# Side-chain swaps in an antibody Fv against a Neisseria DUF2846 protein

The surface this antibody Fv covered was a set of strands and connecting loops on a DUF2846 domain-containing protein from an unclassified Neisseria. It mixed acidic and basic side chains with prolines and an exposed tryptophan. All structures and binding effects described here were computed, and none was measured.

The target sequence, possibly one domain of the protein: MSLAALMLSACAATGTQFDSFKQPSEGQAMLYVYRPKAFVGGGTHFKVAANDTIIGRLRNGGYVEKELPPGEYDVWAQTEAKRSTLVELKPNETRCVRASIDMGVWVGRPHFETVSLNECKKGIQGLKQSF

The starting binder: VH: QVQLQQSGADLVRPGASVKLSCTASGFTFTARAIHWVKQRPEQGLEWIGRIEPKYGHTKYAPKFQDKATLTADTSSNTAYLQLSSLTSEDTAVYYCGRFPSDSSWGQGTTLTVSS VL: DIVMTQSQKLMSTSVGDRVSITCKASQIIDDMLAWYQQKPGQSPKPLIYLISYRHTGVPDRFTGSGSGTDFTLTINNVQSDDLADYFCLQTNEDGATFGAGTKLELK

Co-folded model of the target and the binder:
């Protein structure tokens, strides 16, 4: 196995495989941020924040989950550039953000897109919780 | 241009209450928490608390739990800090701020509590 | 509550020097660690966020590093304009905590 292949394998998510969306506690919300496996940009990983709190490290083929109070959140990450999207979380709601990598000058850049739960369920299948 | 414009200096008596304002422009007001910070003369920065403007969710430092009340008015893009039962220890400059990423701070409001 | 300790209250230096300002957390924190500069009579100005990323407009002689509990702001090639107070800040879901500050002065 090449050294390059070992390094790419170490960048992938290794947590529990996604099973189902967790229900938020009464009056709270759930946020999922997931990153489908991709060959291009797979070695890049980044910590995802919601406003002023880090919610997890997002690796290729991974997802993070966080229970948050209702609110409007700036969901963001930093590589060579900062990228973000706004997400409103209503009480008792589960929302999803799809992450991917755009081409950068030196390294890949995060890209975020809010998606429906239906799309999220399809895209998050087979992904592993990321750390 | 991101801006947090704070209300002007105030002089108040001990025992009174005061309400300081912070009006935001140049960003989506509801999308970021607004933090409040106290700085006494020649001293460091003390975090008072923050408010999430969309739903009014607040967090306070324990020291300020019974001193400060944070509110927000999304129709005017204005956050408020109310301080109650003022004493000389409340004499300070008060900042509102958006942080830590894309950080922006207001110019500060000087509050003087004097008999 | 997380306590952020800046053990050096005052540091004296000369123009052109390299200065390292430290900040220690009372427990392991995540990477939401920032640095601010404040001059007398002014609002704090952002320097660094997420441990090591410079805020827009901050000169590259300012660098941030660290992990876990130990964090450092390094100023290379100190300029007279760098005379100020420097504060670390951590934020998390429970709130925020500033360090007490380090004053940088010229000899």
């Amino acid at each position: 196995m090449s050294l390059a292949a070992l390094m790419l394998s170490a960048c992938a998510a290794t947590g529990t495989q996604f099973d189902s969306f967790k229900q938020p506690s009464e009056g709270q919300a759930m946020l999922y941020v997931y990153r489908p496996k991709a060959f291009v940009g797979g070695g890049t990983h980044f910590k995802v924040a919601a406003n002023d709190t880090i919610i997890g490290r997002l690796r290729n083929g991974g997802y993070v989950e966080k229970e948050l109070p209702p609110g409007e959140y700036d969901v963001w990450a930093q590589t060579e550039a900062k990228r973000s999207t706004l997400v409103e979380l209503k009480p008792n709601e589960t929302r999803c953000v799809r992450a991917s990598i755009d081409m950068g000058v030196w390294v890949g850049r995060p890209h975020f897109e809010t998606v429906s739960l239906n799309e999220c369920k399809k895209g998050i299948q087979g992904l592993k919780q990321s750390f | 241009q991101v801006q947090l414009q704070q209300s002007g200096a105030d002089l108040v008596r001990p025992g009174a209450s005061v309400k300081l304002s912070c009006t935001a422009s140049g960003f989506t007001f509801t999308a970021r928490a607004i933090h409040w910070v106290k700085q006494r003369p020649e001293q460091g920065l003390e975090w008072i608390g923050r408010i999430e403007p969309k739903y009014g969710h607040t967090k306070y430092a324990p020291k300020f739990q019974d001193k400060a009340t944070l509110t927000a008015d999304t129709s005017s893009n204005t956050a408020y800090l109310q301080l109650s039962s003022l004493t000389s220890e409340d004499t300070a400059v008060y900042y509102c701020g958006r942080f830590p990423s894309d950080s922006s701070w207001g110019q500060g409001t000087t509050l003087t509590v004097s008999s | 509550d997380i306590v952020m300790t800046q053990s050096q209250k005052l540091m004296s230096t000369s123009v052109g020097d390299r200065v390292s300002i430290t900040c220690k957390a009372s427990q392991i924190i995540d990477d939401m660690l920032a640095w601010y500069q404040q001059k007398p009579g002014q609002s704090p100005k952002p320097l660094i966020y997420l441990i090591s990323y410079r805020h827009t407009g901050v000169p590259d002689r300012f660098t941030g590093s660290g992990s876990g509990t130990d964090f450092t702001l390094t100023i290379n090639n100190v300029q007279s304009d760098d005379l100020a107070d420097y504060f670390c800040l951590q934020t998390n879901e429970d709130g925020a905590t500033f360090g007490a500050g380090t004053k940088l002065e010229l000899k």

Residues are numbered sequentially along each chain, without an antibody numbering scheme. Binder residues are marked heavy or light. At the start, the heavy chain lay over target P69 to E72 and reached E88 and P91. The light chain covered target K47, T53, I54, K66 and Q78, and both chains met target D52 and W76. Each variant was compared with the baseline, the best design up to that point.

## Light chain, T to V at position 91

Swapping T to V at light position 91 rendered the binder far less potent in the prediction. In CDR-L3, light T91 had hydrogen-bonded to the backbone of target D52. Valine is similar in size but has no hydroxyl, and the modelled binder moved to a different pose, with light V91 against target W106. The hydroxyl probably helped fix the original placement, and threonine stayed.

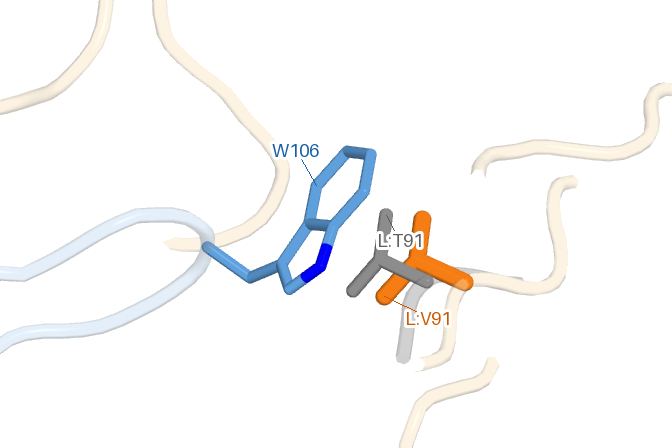
T to V at light position 91 near target W106, with the old binder overlaid on the new pose, the old side chain gray, the new one orange and target residues blue. Each close-up shows one of several predicted models, with close polar atoms joined by dashes; the text counts only contacts that most of the models share.

## Light chain, Y to T at position 49

The change from Y to T at light position 49 seemed to hurt predicted binding badly. This framework tyrosine had rested against target W76 and Q78 and hydrogen-bonded to Q78. The variant could not be placed reliably on the target and was dropped. Threonine keeps a hydroxyl, but it likely lacked the reach and broad face of the ring.

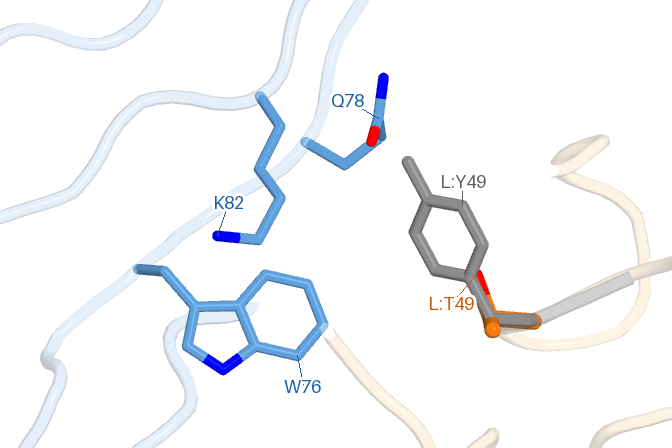
Y to T at light position 49, overlaid on the baseline pose with target W76, Q78 and K82.

## Heavy chain, Y to H at position 55

The binder was changed from Y to H at heavy position 55, and a large impairment of computed binding followed. In CDR-H2, heavy Y55 had lain against target P70, G71 and P91 and hydrogen-bonded to target E88. Histidine kept all of this except the contact with P91, while heavy H57 gained contact with target P70 and a hydrogen bond to its backbone. Aromatic rings sit well against proline, so the larger ring's coverage may have mattered more than those gains. Tyrosine was retained.

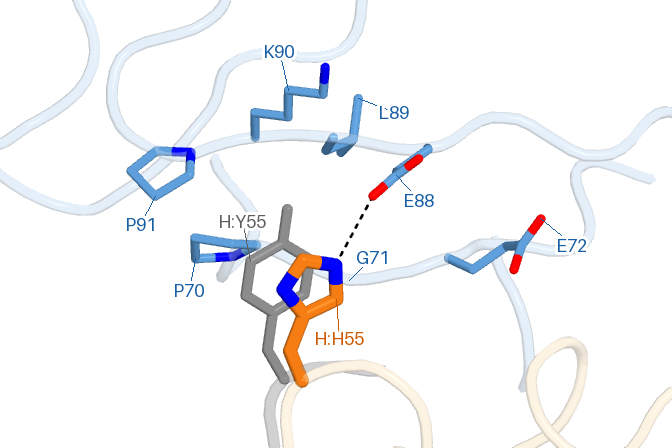
Y to H at heavy position 55, with target P70, G71, E88 and P91.

## Light chain, D to E at position 31

Going from D to E at light position 31 left the binder neither more nor less potent, as modelled. In CDR-L1, light D31 had touched target K47 and formed a salt bridge with it. The longer glutamate preserved that pairing and added a bridge to target R57, but light Y49 lost its packing against target Q78. The gain and loss may have cancelled, and the baseline was unchanged.

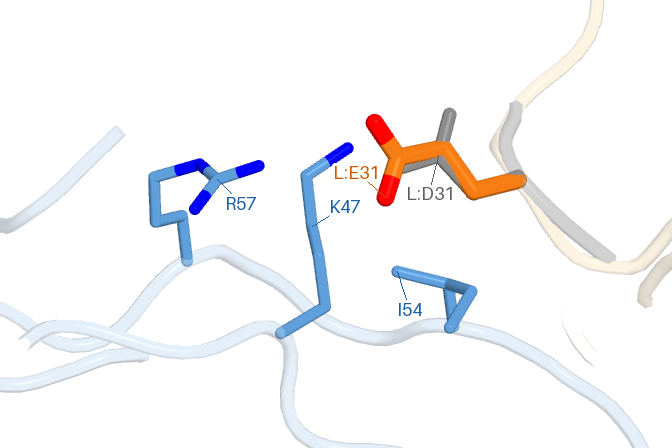
D to E at light position 31, with target K47, I54 and R57.

## Heavy chain, E to H at position 52

The swap of E to H at heavy position 52 seemed to do nothing for predicted binding. The CDR-H2 glutamate had only grazed target E72, whereas histidine settled against target Y73. Removing an acid near another acid and adding a ring contact were apparently not enough, and the swap was not kept.

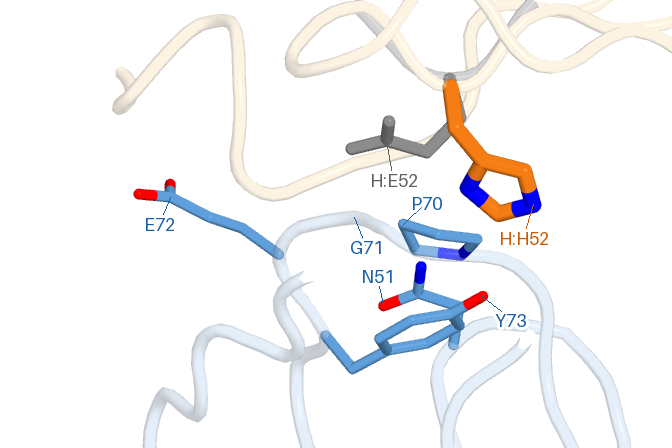
E to H at heavy position 52, with target N51, E72 and Y73.

## Light chain, T to Y at position 91

With T to Y at light position 91, what followed for modelled binding was severe impairment. No dependable pose emerged to replace the one in which light T91 bonded to the target D52 backbone. Tyrosine has a hydroxyl, but carries it much farther out on a bulky ring. Together with the valine result, this suggested a need for a hydroxyl on a short side chain, and threonine stayed.

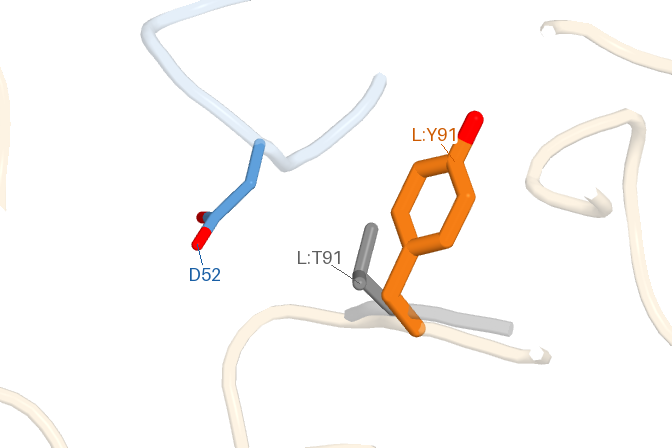
T to Y at light position 91, overlaid on the baseline pose with target D52.

## Light chain, D to Y at position 31

Replacing D with Y at light position 31 made the binder much less potent by prediction. Tyrosine could not form the aspartate's salt bridge to target K47, and the variant's position on the target became uncertain. Since glutamate had been tolerated, negative charge probably mattered more than exact length, although the ring's bulk may also have interfered. The swap was discarded.

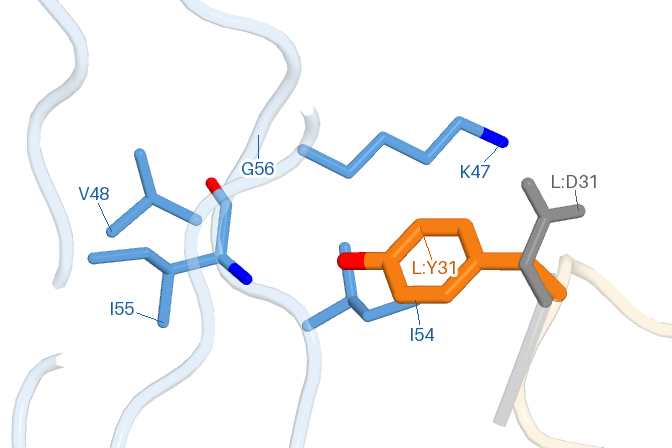
D to Y at light position 31, overlaid on the baseline pose with target K47, I54 and their neighbours.

## Light chain, M to T at position 32

The change from M to T at light position 32 appeared very harmful to computed binding. From CDR-L1, the methionine had nestled among target D52, T53, I54 and W76. With threonine, the model found no trustworthy arrangement. A short, branched, polar side chain probably could not fill the space that the flexible methionine had occupied, so the baseline stood.

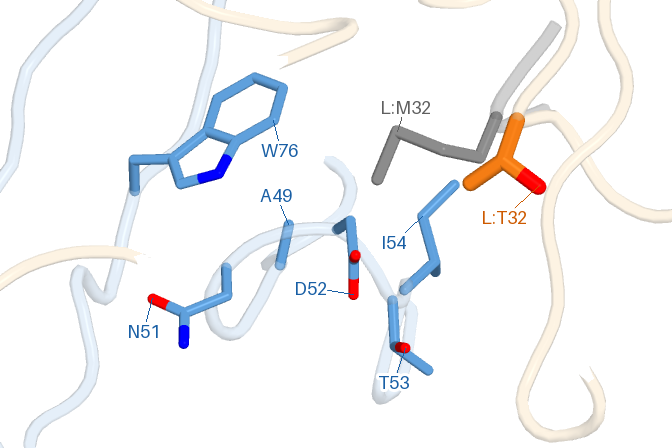
M to T at light position 32, overlaid on the baseline pose with target D52, T53, I54 and W76.

## Light chain, E to K at position 93

The binder was changed from E to K at light position 93, and predicted binding fell sharply. In CDR-L3, light E93 had formed a salt bridge with target K66 and a hydrogen bond from its backbone to target T53. The variant adopted another pose, where the lysine had no lasting target partner. Facing K66 with a like charge plausibly disfavored the original arrangement, and glutamate was retained.

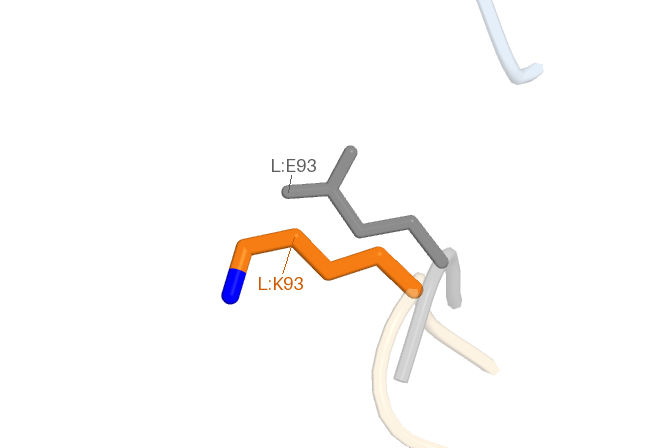
E to K at light position 93, with the old binder overlaid on the new pose and no target residue near enough to draw.

## Heavy chain, R to L at position 32

Swapping R to L at heavy position 32 rendered the binder less potent in the model. The CDR-H1 arginine had made only glancing contact with target N51 and D74, while leucine pressed against D74. A hydrocarbon side chain can shield a carboxylate from water without offering a polar partner, which may explain why the closer contact did not pay. Leucine was not carried forward.

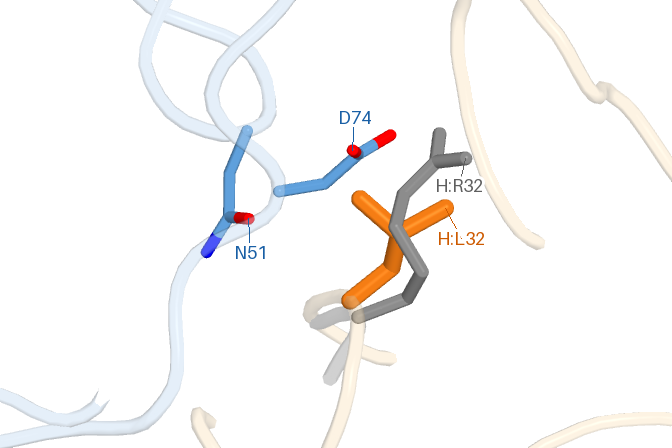
R to L at heavy position 32, with target N51 and D74.

## Heavy chain, E to Q at position 52

The change from E to Q at heavy position 52 seemed to help predicted binding. Where glutamate had merely brushed target E72, glutamine lay against target Y73 and hydrogen-bonded to it. Histidine had also removed the acid and reached Y73, without that bond and without benefit. The well-placed hydrogen bond was therefore the likeliest source of the gain. This variant became the baseline.

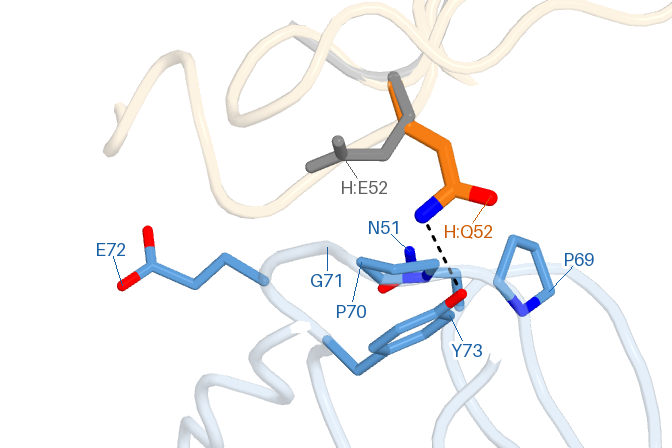
E to Q at heavy position 52, with target N51, E72 and Y73.

## Heavy chain, Y to N at position 55

The new baseline was changed from Y to N at heavy position 55, and computed binding was greatly impaired. Asparagine hydrogen-bonded to the backbone of target P70 but gave up the tyrosine's packing against P70 and G71 and its bond to target E88. Heavy K54 gained a salt bridge to E88 while losing contact with target G71, and heavy Q52 no longer lay against target Y73. As with histidine, new polar contacts apparently could not replace the larger ring, so tyrosine stayed.

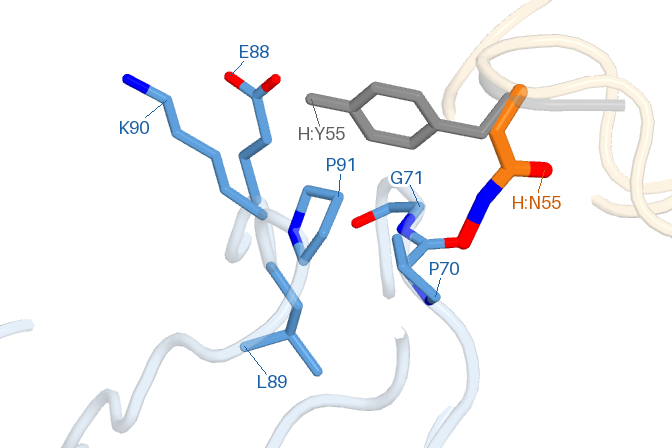
Y to N at heavy position 55, with target P70, G71, E88 and P91.

## Light chain, M to W at position 32

Exchanging M for W at light position 32 left the binder far less potent in the prediction. The methionine's fit among target D52, T53, I54 and W76 gave way to an unreliable placement, and the swap was dropped. Tryptophan was probably too large and rigid. With threonine also disfavored, the site seemed to call for a flexible nonpolar chain of intermediate size.

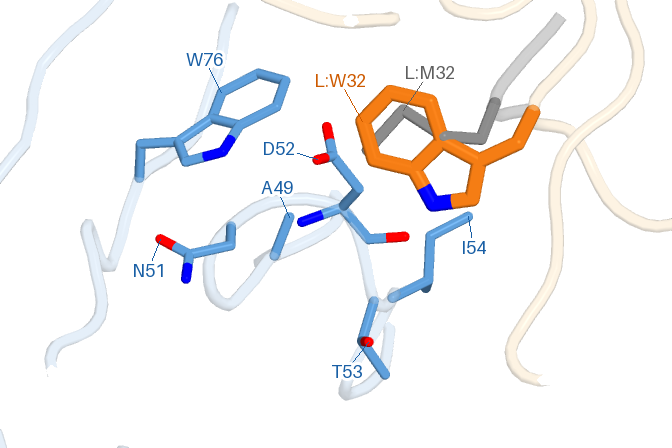
M to W at light position 32, with target D52, T53, I54 and W76.

## Heavy chain, R to G at position 32

The swap of R to G at heavy position 32 appeared to improve modelled binding. In place of the arginine's marginal contacts with target N51 and D74, the glycine backbone hydrogen-bonded to the backbone of target E72. Heavy A31 also gained contact with E72, and heavy S101 with target K82. Leucine had removed the same charge and fared worse, so the benefit probably came from glycine's small size or backbone freedom letting the loop approach. This variant became the baseline, with heavy Q52 retained.

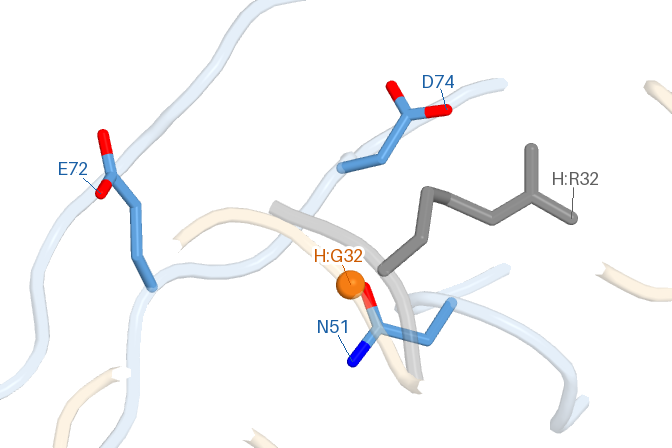
R to G at heavy position 32, with target N51, E72 and D74.

## Heavy chain, T to S at position 30

The binder was changed from T to S at heavy position 30, with no net effect on predicted binding. Both residues hydrogen-bonded from CDR-H1 to target E72, suggesting that the threonine's methyl group contributed little. The baseline kept threonine.

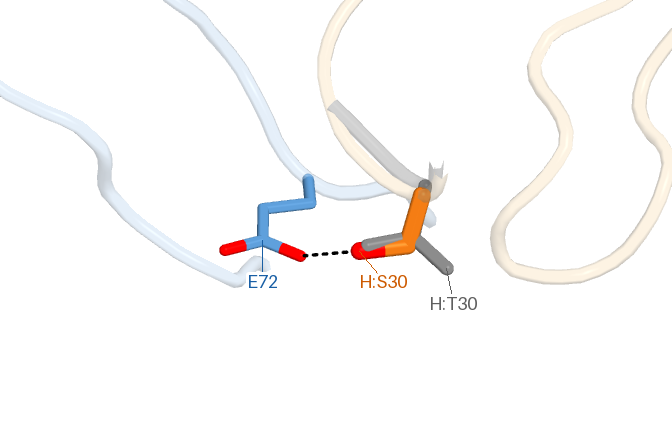
T to S at heavy position 30, with target E72.

## Light chain, N to Y at position 92

Swapping N to Y at light position 92 rendered the binder much less potent, as computed. In CDR-L3, the backbone of light N92 had hydrogen-bonded to target T53, but tyrosine held no persistent target contact. Light M32 also lost target T53 and W76, and heavy S101 lost its packing against target K82. Although the original bond came from the backbone, the bulky ring may have displaced the loop and its neighbours. The swap was not kept.

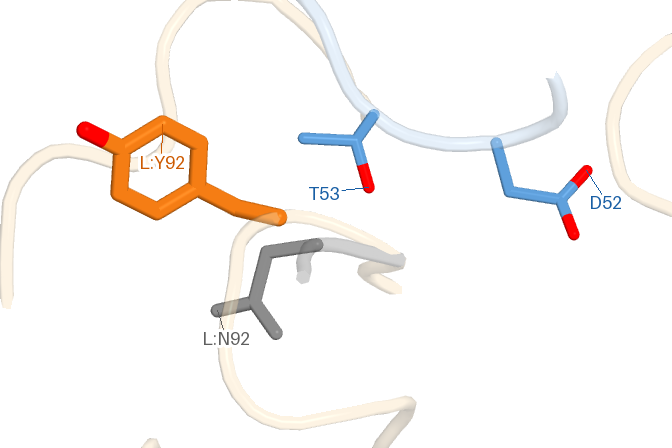
N to Y at light position 92, with target D52 and T53.

## The resulting design

The best design carried E to Q at heavy position 52 and R to G at heavy position 32, with the light chain unchanged. Its predicted binding was far better than that of the starting design, and its interface was modelled with confidence.

Its sequence: VH: QVQLQQSGADLVRPGASVKLSCTASGFTFTAGAIHWVKQRPEQGLEWIGRIQPKYGHTKYAPKFQDKATLTADTSSNTAYLQLSSLTSEDTAVYYCGRFPSDSSWGQGTTLTVSS VL: DIVMTQSQKLMSTSVGDRVSITCKASQIIDDMLAWYQQKPGQSPKPLIYLISYRHTGVPDRFTGSGSGTDFTLTINNVQSDDLADYFCLQTNEDGATFGAGTKLELK

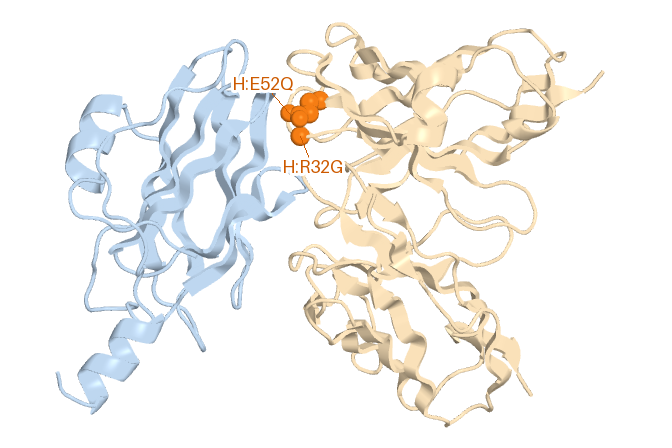
The whole final complex, with the target pale blue, the binder pale orange and the side chains that differ from the start as orange spheres.

## What the predictions favored on this target

Around target D52 to I54, W76 and Q78, the predictions favored a closely fitted light chain: a short hydroxyl side chain at light 91, a compact asparagine at light 92, flexible methionine at light 32 and a long aromatic ring at light 49. They also favored acids facing the target's lysines, with D or E at light 31 for K47 and E at light 93 for K66.

Along target P70 to Y73, they favored tyrosine at heavy 55 to cover the prolines and reach E88, and glutamine at heavy 52 to bond with Y73. Glycine at heavy 32 allowed backbone pairing with target E72, and either T or S served at heavy 30.

The changes to avoid were bulky rings at light 31, 32, 91 and 92, smaller residues at light 32, light 49 and heavy 55, loss of the light 91 hydroxyl, a positive charge facing target K66, and leucine against target D74. Added contacts alone did not ensure better predicted binding. The gains came where a weakly engaged residue was replaced by one that hydrogen-bonded to the target while the established contacts held.